# Designing a minibinder against a bacterial cupin domain

This site on a bacterial Cupin type-2 domain-containing protein poses a mixed chemical problem: a strand edge offers backbone hydrogen bonds, nonpolar side chains lie beside it, and polar and charged groups border both.

Target sequence: MLSVESITSLLISNNGREPGARTNWHTHPKGQVLLVLEGEGWYQEKGKTAQAIKKGDVVNIPDNVEHWHGASADHGLVHVAISNYQGEENVTWLSPVTEEEYDSVH

Starting 81-residue minibinder: RYMKSLGITIRNEENSPEFQEYIAKAFKIMVKIAKSDDSTEEKFKKIKKLAKRIAKKFPGADVKVYESDGDGGQIEVSFIV

Folding the sequences together gives this model.
Amino acid sequence: MLSVESITSLLISNNGREPGARTNWHTHPKGQVLLVLEGEGWYQEKGKTAQAIKKGDVVNIPDNVEHWHGASADHGLVHVAISNYQGEENVTWLSPVTEEEYDSVH
Amino acid sequence: RYMKSLGITIRNEENSPEFQEYIAKAFKIMVKIAKSDDSTEEKFKKIKKLAKRIAKKFPGADVKVYESDGDGGQIEVSFIV
Repeated sequence: MLSVESITSLLISNNGREPGARTNWHTHPKGQVLLVLEGEGWYQEKGKTAQAIKKGDVVNIPDNVEHWHGASADHGLVHVAISNYQGEENVTWLSPVTEEEYDSVH
Repeated sequence: RYMKSLGITIRNEENSPEFQEYIAKAFKIMVKIAKSDDSTEEKFKKIKKLAKRIAKKFPGADVKVYESDGDGGQIEVSFIV
């Protein structure tokens, strides 16, 4: 369920030439909610097993949890991302998700 | 093929109980839209319209809607003030 303290931002797209479009690892100081509109993809918190996501799924991402999300290798992903600010910050971008990390979720 | 997204941002300053109740109701509608058989474009149109209504009713929340859509040449890091 969408928490009363969510939401701002989001982002992302990919250059479209690469299967497996995905965000960098990142955090949101006031969390994020993803709502998947179409397609399928992955959500992963650092140190945990990736979670498959598909049309109609809601992902509640807790404050300051390092994570990434992105499309599957075979299909695109369309989602709404809802984030909230803490002061002037809503996201901290970290390192790219490597090919090895991405491939490990399949 | 592309990862495509619609960003909606809300500033922390507009966090009244009335706003939060309105957002909860709006989110339920967004979930219904997401599960519908509408085309992706229709889903975006409906969700964008709903987000614009929130922005008009609660201008202090500074709700902004960004759309990343295209032929796939851009990485967007969007956050809205």

The binder's first strand pairs with the target's strand edge while two of its helices lie against the neighboring surface. All structures and binding outcomes here are computed rather than measured. Each trial makes substitutions in the parent sequence, the best binder so far, and is compared with it.

1. What follows from F27N and V31L in the first helix, where F27 rests on target V33, V58 and I82, and V31 grazes target L35 and V58? The variant is predicted to bind more weakly. It has no reliable modelled position, but polar asparagine plausibly suits this nonpolar patch poorly.

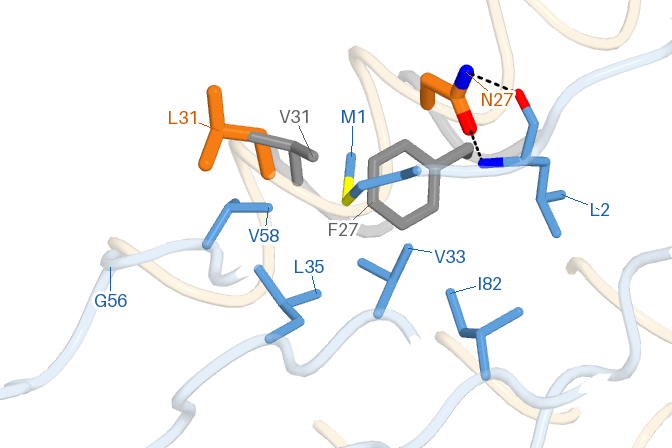
F27N and V31L near target V33, L35, V58 and I82, with old side chains gray, new ones orange and target residues blue. Each close-up shows one of several predicted models, with close polar atoms joined by dashes; the text follows the consensus of the predictions, so the two can differ.

2. Binder L6 pairs its backbone with target H79 and A81 and touches V80, while binder Q20 has no lasting contact. What do L6Y and Q20K do? They are expected to hurt. Y6 keeps the pairing and adds target L37 and V78, but the binder shifts and loses contacts elsewhere, perhaps to accommodate the ring.

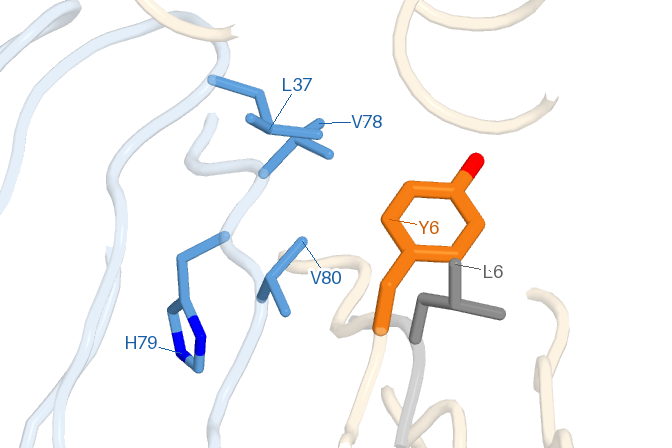
L6Y beside target L37, V78, H79 and V80.

3. How do S5L and G7F fare in the first strand, where S5 touches target H79 and G7 skims target A81? Predicted binding weakens. L5 meets target N15 and F7 meets target S13, while binder Y2 loses its pairing with target L77. The added bulk may displace the strand.

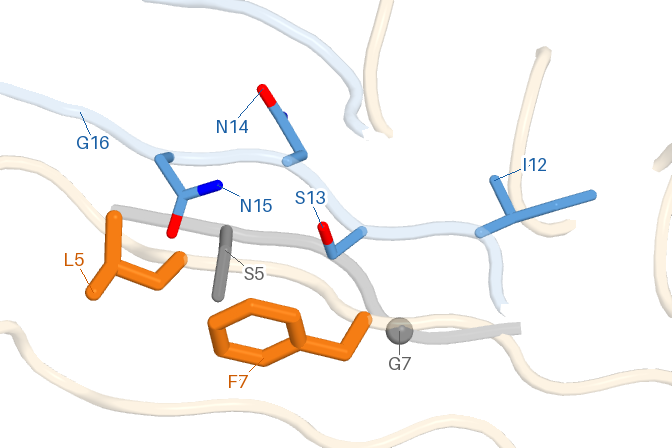
S5L and G7F near target S13 and N15, with the old binder laid onto the new pose.

4. Binder loop residue R11 lies on target Y85 and hydrogen-bonds to the G87 backbone, and binder E76 grazes target L10. What happens with R11Y and E76Y? The pair is predicted to bind more weakly. The tyrosines reach target L2 and I7, respectively, and binder I10 loses its backbone bond to target Y85. Arginine may help anchor this end of the strand.

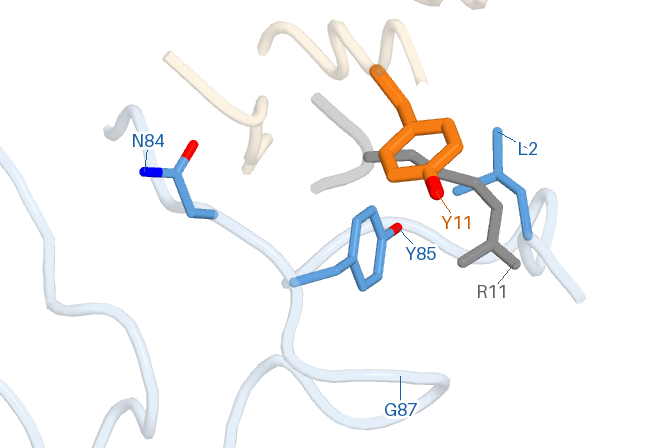
R11Y with target L2, N84, Y85 and G87.

5. Binder M3 contacts target A21, R22, G70 and L77, binder I10 pairs with target Y85, and binder A34 touches target L35 and L37. What comes of M3V, I10V and A34V? Together they are expected to hurt. The binder's placement is uncertain, so contacts cannot tell which valine is responsible.

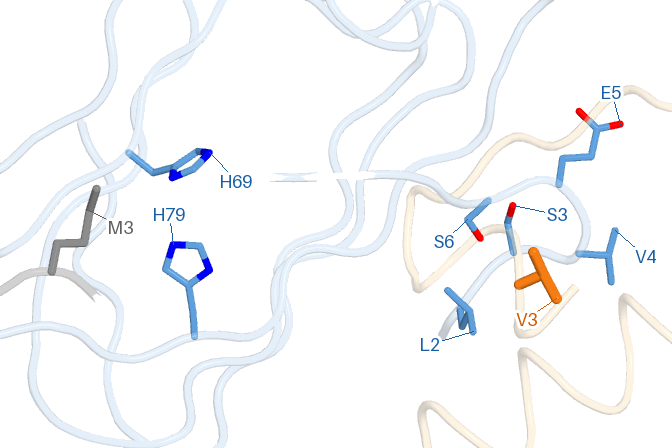
M3V, with the variant laid onto the earlier pose, near target V4, H69 and H79.

6. Binder K4 pairs with target L77 and H79 and touches V78, while I47, in the binder's second helix, meets target L37 and V80. Do K4L and I47V matter? Predicted binding is about the same, and the parent sequence stays. L4 adds target L10 and I12 while V47 gives up target L37, so gains and losses may cancel.

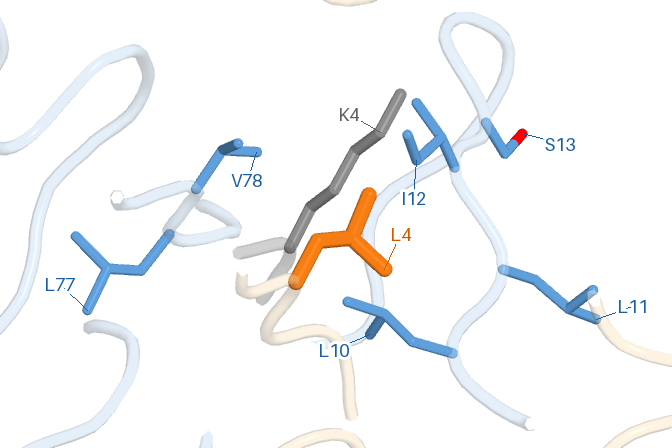
K4L among target L10, I12, L77 and V78.

7. What if M3F and S5E replace the methionine on target A21, R22, G70 and L77 and the serine on target H79? Little change in binding is predicted, and neither is kept. The binder shifts, neither new residue holds a steady contact, and binder F79 reaches target T8. These contacts do not explain the even result.

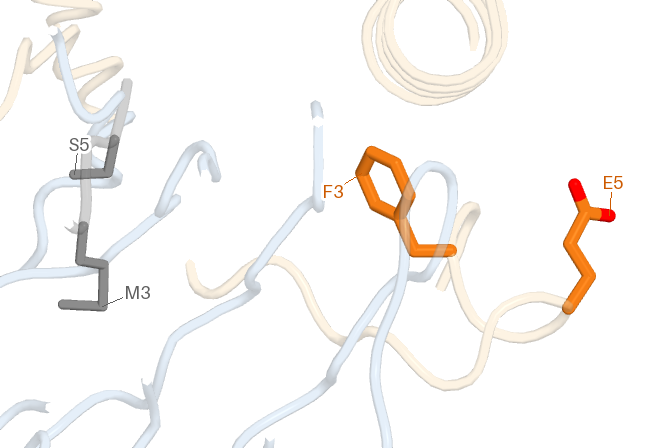
M3F and S5E, with the old binder laid onto the new pose and no target residue close enough to draw.

8. Binder F27 covers target V33, V58 and I82, and binder G73 brushes target N15 from a loop. How do F27Y and G73L fare? They are expected to hurt. Y27 keeps target V33 and I82 but loses V58, and L73 finds no steady partner. The hydroxyl may be unwelcome among nonpolar side chains.

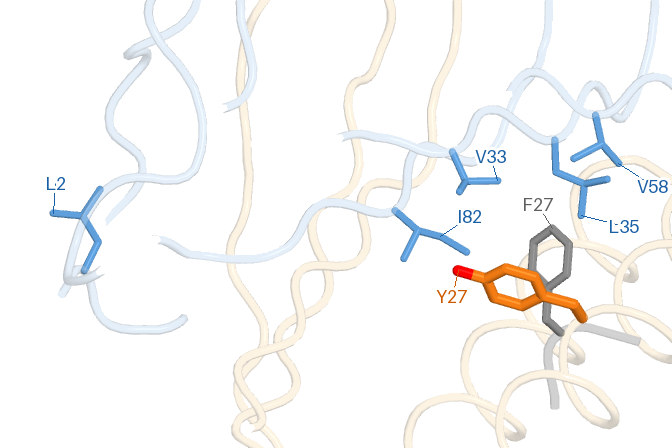
F27Y against target V33, L35, V58 and I82.

9. What do I47V and F79H do, given that I47 touches target L37 and V80 and third-strand F79 grazes target Y85 and N90? The variant is predicted to bind more weakly, with no dependable pose. I47V was tolerated in trial 6, which points toward histidine, although K4L could have masked a cost there.

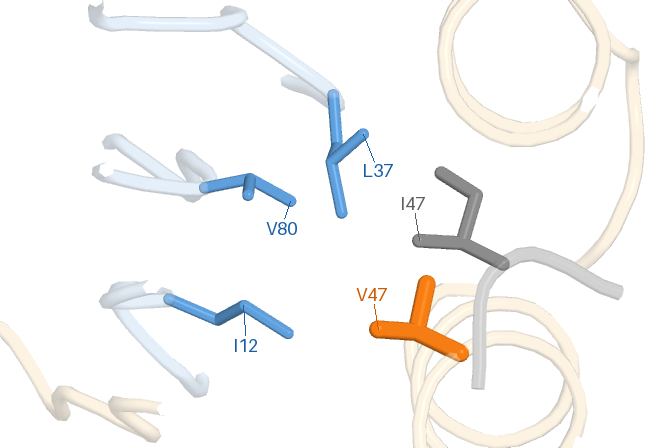
I47V near target I12, L37 and V80.

10. Binder K43 touches target L37, bonds to its backbone and forms a salt bridge with target E38, though near target K55's like charge. Binder M3 lies against target L77 and its neighbors, and binder F79 skims target Y85. What about M3Q, K43Y and F79L? Weaker binding is predicted, and the placement is unreliable. Tyrosine cannot keep the salt bridge, one possible cause among several.

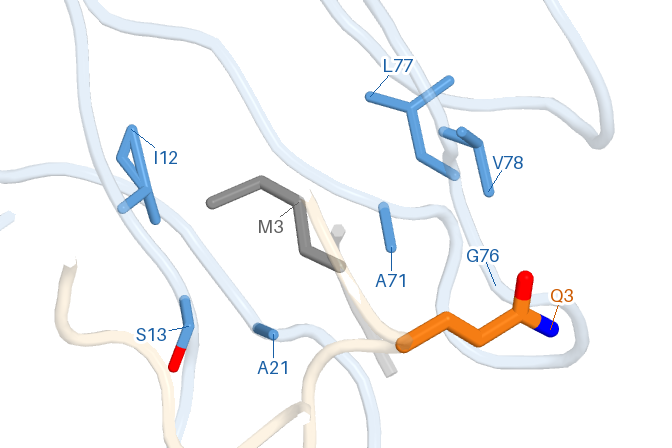
M3Q, with the variant laid onto the earlier pose, near target A21, G76 and L77.

11. Binder loop residue N12 hydrogen-bonds to target N84, whereas binder Q20 has no steady partner. What results from N12Y and Q20M? They are expected to hurt. Y12 rests on target N84 without the hydrogen bond, M20 remains unengaged, and the binder shifts. A bulky ring may fit this loop poorly.

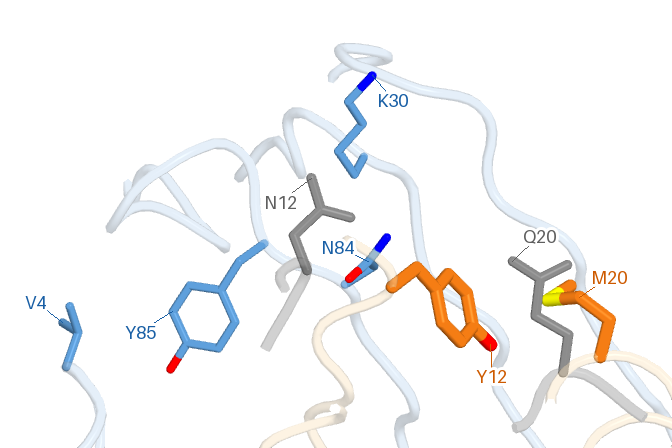
N12Y and Q20M with target K30, N84 and Y85.

12. How does the binder respond to Q20E, at that same unengaged position, and F27H, which replaces the ring on target V33, V58 and I82? It is predicted to bind more weakly and cannot be placed with confidence. Histidine, like asparagine and tyrosine, brings polarity to position 27, suggesting a shared cause, though none was tried alone.

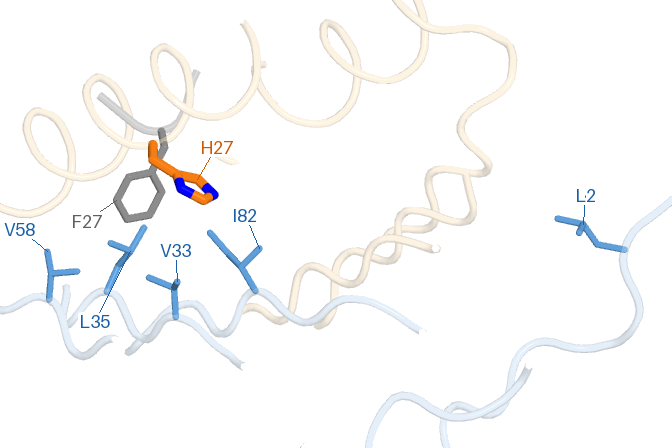
F27H beside target V33, L35, V58 and I82.

13. Binder R1 only brushes target G16, E18, P19, H75 and G76, binder S5 touches target H79, and binder G70 has no lasting contact. What do R1S, S5T and G70L bring? The variant is predicted to bind far more tightly and becomes the parent sequence. S1 hydrogen-bonds to the backbones of target A21 and S72, T5 both touches and hydrogen-bonds to target H79, and L70 covers target A21. In the shifted pose, binder G73 also pairs with target R22. Small hydroxyl side chains and a new nonpolar contact may seat this end together, but their shares cannot be separated.

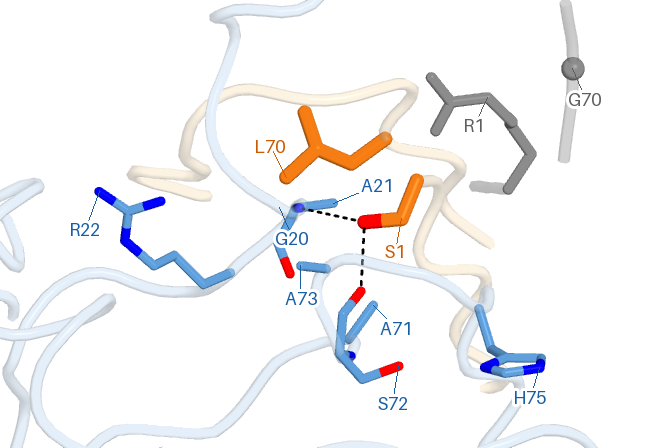
R1S and G70L near target G20, A21, R22 and S72.

14. Binder F27 now contacts target V33, L35, V58 and I82, and binder S78 grazes target W93. What is the effect of F27L and S78R? They are expected to help, and both are carried forward. L27 touches only target V33, and R78 has no steady contact. Binder I75 gains target L11, while binder G73 and Q74 release target R22. Smaller but still nonpolar, leucine may let the binder settle differently, though the contacts do not clearly explain the gain.

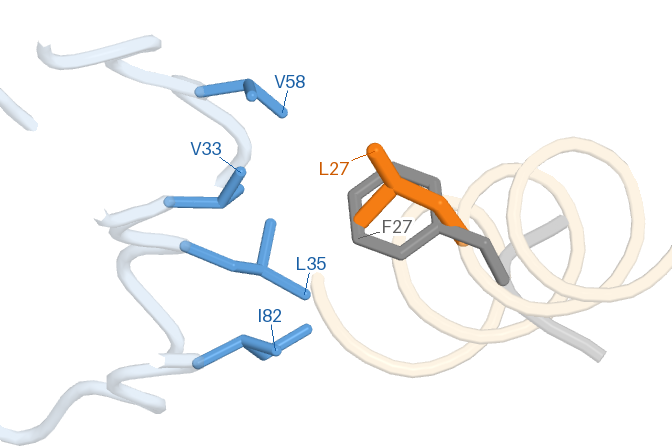
F27L with target V33, L35, V58 and I82.

15. Binder K4 pairs with target L77 and H79 and rests on V78, while binder loop residue N15 has no steady partner. How do K4R and N15P fare? Tighter binding is predicted, and both join the parent sequence. R4 retains the pairing and packing, and P15 stays unengaged, but binder I10 and N12 gain contacts with target N84, and binder T5 regains its hydrogen bond to target H79. Proline might stiffen the loop, though arginine could also contribute.

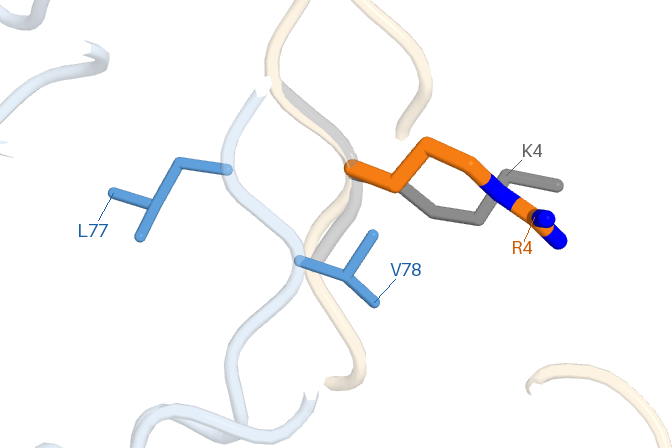
K4R beside target L77 and V78.

16. What happens when M3S and T9F replace the methionine on target R22, G70, L77 and H79 and the threonine on target L2 and Y85? The variant is predicted to bind more weakly. F9 adds target I7 and S83, but S3 scarcely reaches the target, and binder N12 and E13 lose backbone hydrogen bonds. Serine may leave a gap, or the ring may disturb the nearby loop.

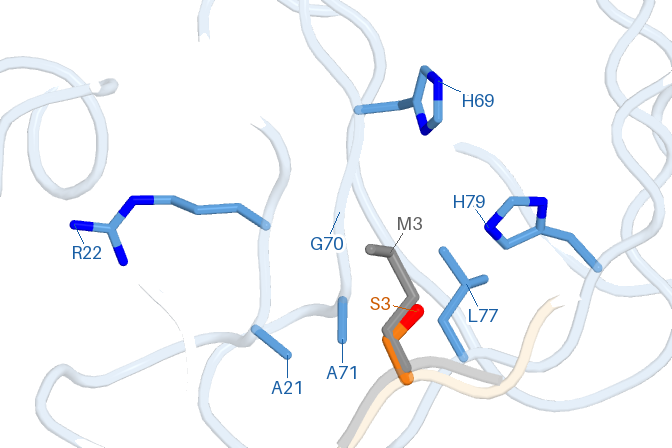
M3S among target A21, R22, G70, L77 and H79.

17. In the binder's helices, A34 meets target L35 and L37, K35 meets target G56, and I47 meets target L37 and V80. What follows from A34D, K35L and I47F? Much weaker binding is predicted, with no trustworthy pose. Burying aspartate's charge against leucines is a likely cost, and phenylalanine may crowd the same patch.

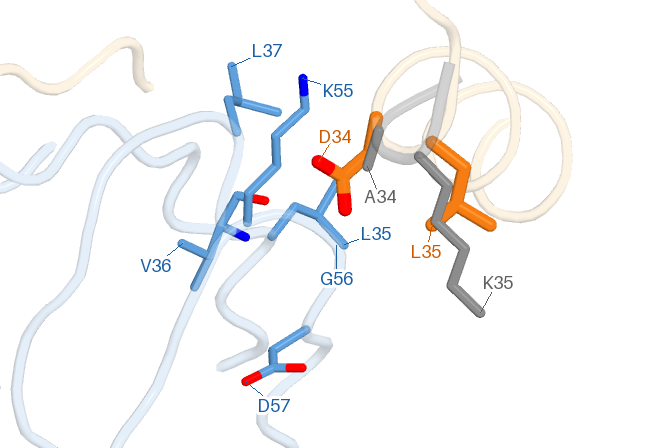
A34D and K35L near target L35, L37, K55 and G56.

18. Binder G72 skims target G16, and binder F79 now rests on target L2. Do G72P and F79E make a difference? Predicted binding is essentially unchanged, so the parent sequence stays. Neither new residue holds a contact, suggesting that the ring's packing on target L2 is dispensable.

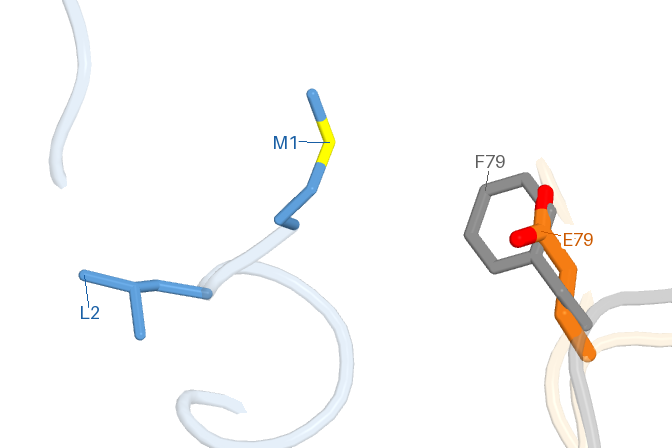
F79E near target M1 and L2.

19. Binder R11 lies on target Y85, bonds to the G87 backbone and now forms a salt bridge with target E88, while binder F79 touches target L2. What do R11W and F79L do? They are expected to hurt greatly. W11 keeps only target Y85, L79 has no steady contact, and binder N12 and E13 lose backbone hydrogen bonds. Since trial 18 tolerated losing F79, arginine's missing polar contacts are the likelier cause.

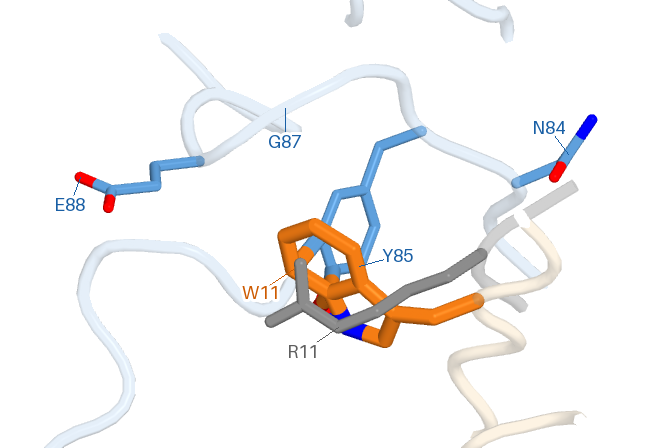
R11W with target N84, Y85, G87 and E88.

The best design comes from trial 15. It carries R1S, K4R, S5T, N15P, F27L, G70L and S78R, and is predicted to bind far more tightly than the start, with a confidently modelled interface.

Final sequence: SYMRTLGITIRNEEPSPEFQEYIAKALKIMVKIAKSDDSTEEKFKKIKKLAKRIAKKFPGADVKVYESDLDGGQIEVRFIV

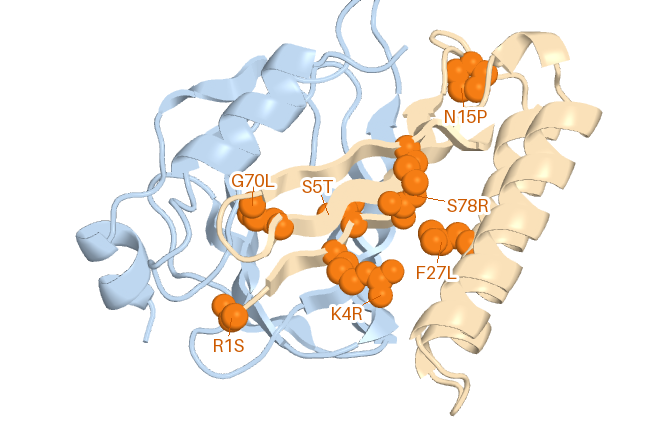
The whole final complex, with the target pale blue, the binder pale orange and side chains that differ from the start as orange spheres.

The predictions favor a binder whose residues 2 to 10 pair along target L77 to Y85. Near the start of that strand, they favor small hydroxyl side chains at binder positions 1 and 5, a large nonpolar one at 3, and leucine at 70 against target A21. At its other end, they favor arginine at binder position 11, meeting target Y85, G87 and E88. The binder's helices do best with nonpolar residues at 27, 34 and 47, facing target V33, L35, L37 and V80, and retain lysine at 43 beside target E38.

Because substitutions came in groups, these individual preferences are inferences. On the binder, the predictions argue against polar groups at 27, charge at 34, short side chains at 3, and aromatic rings at 6, 7, 11 or 12. Extra packing tends not to pay when it disturbs the strand pairing or the loop that follows it.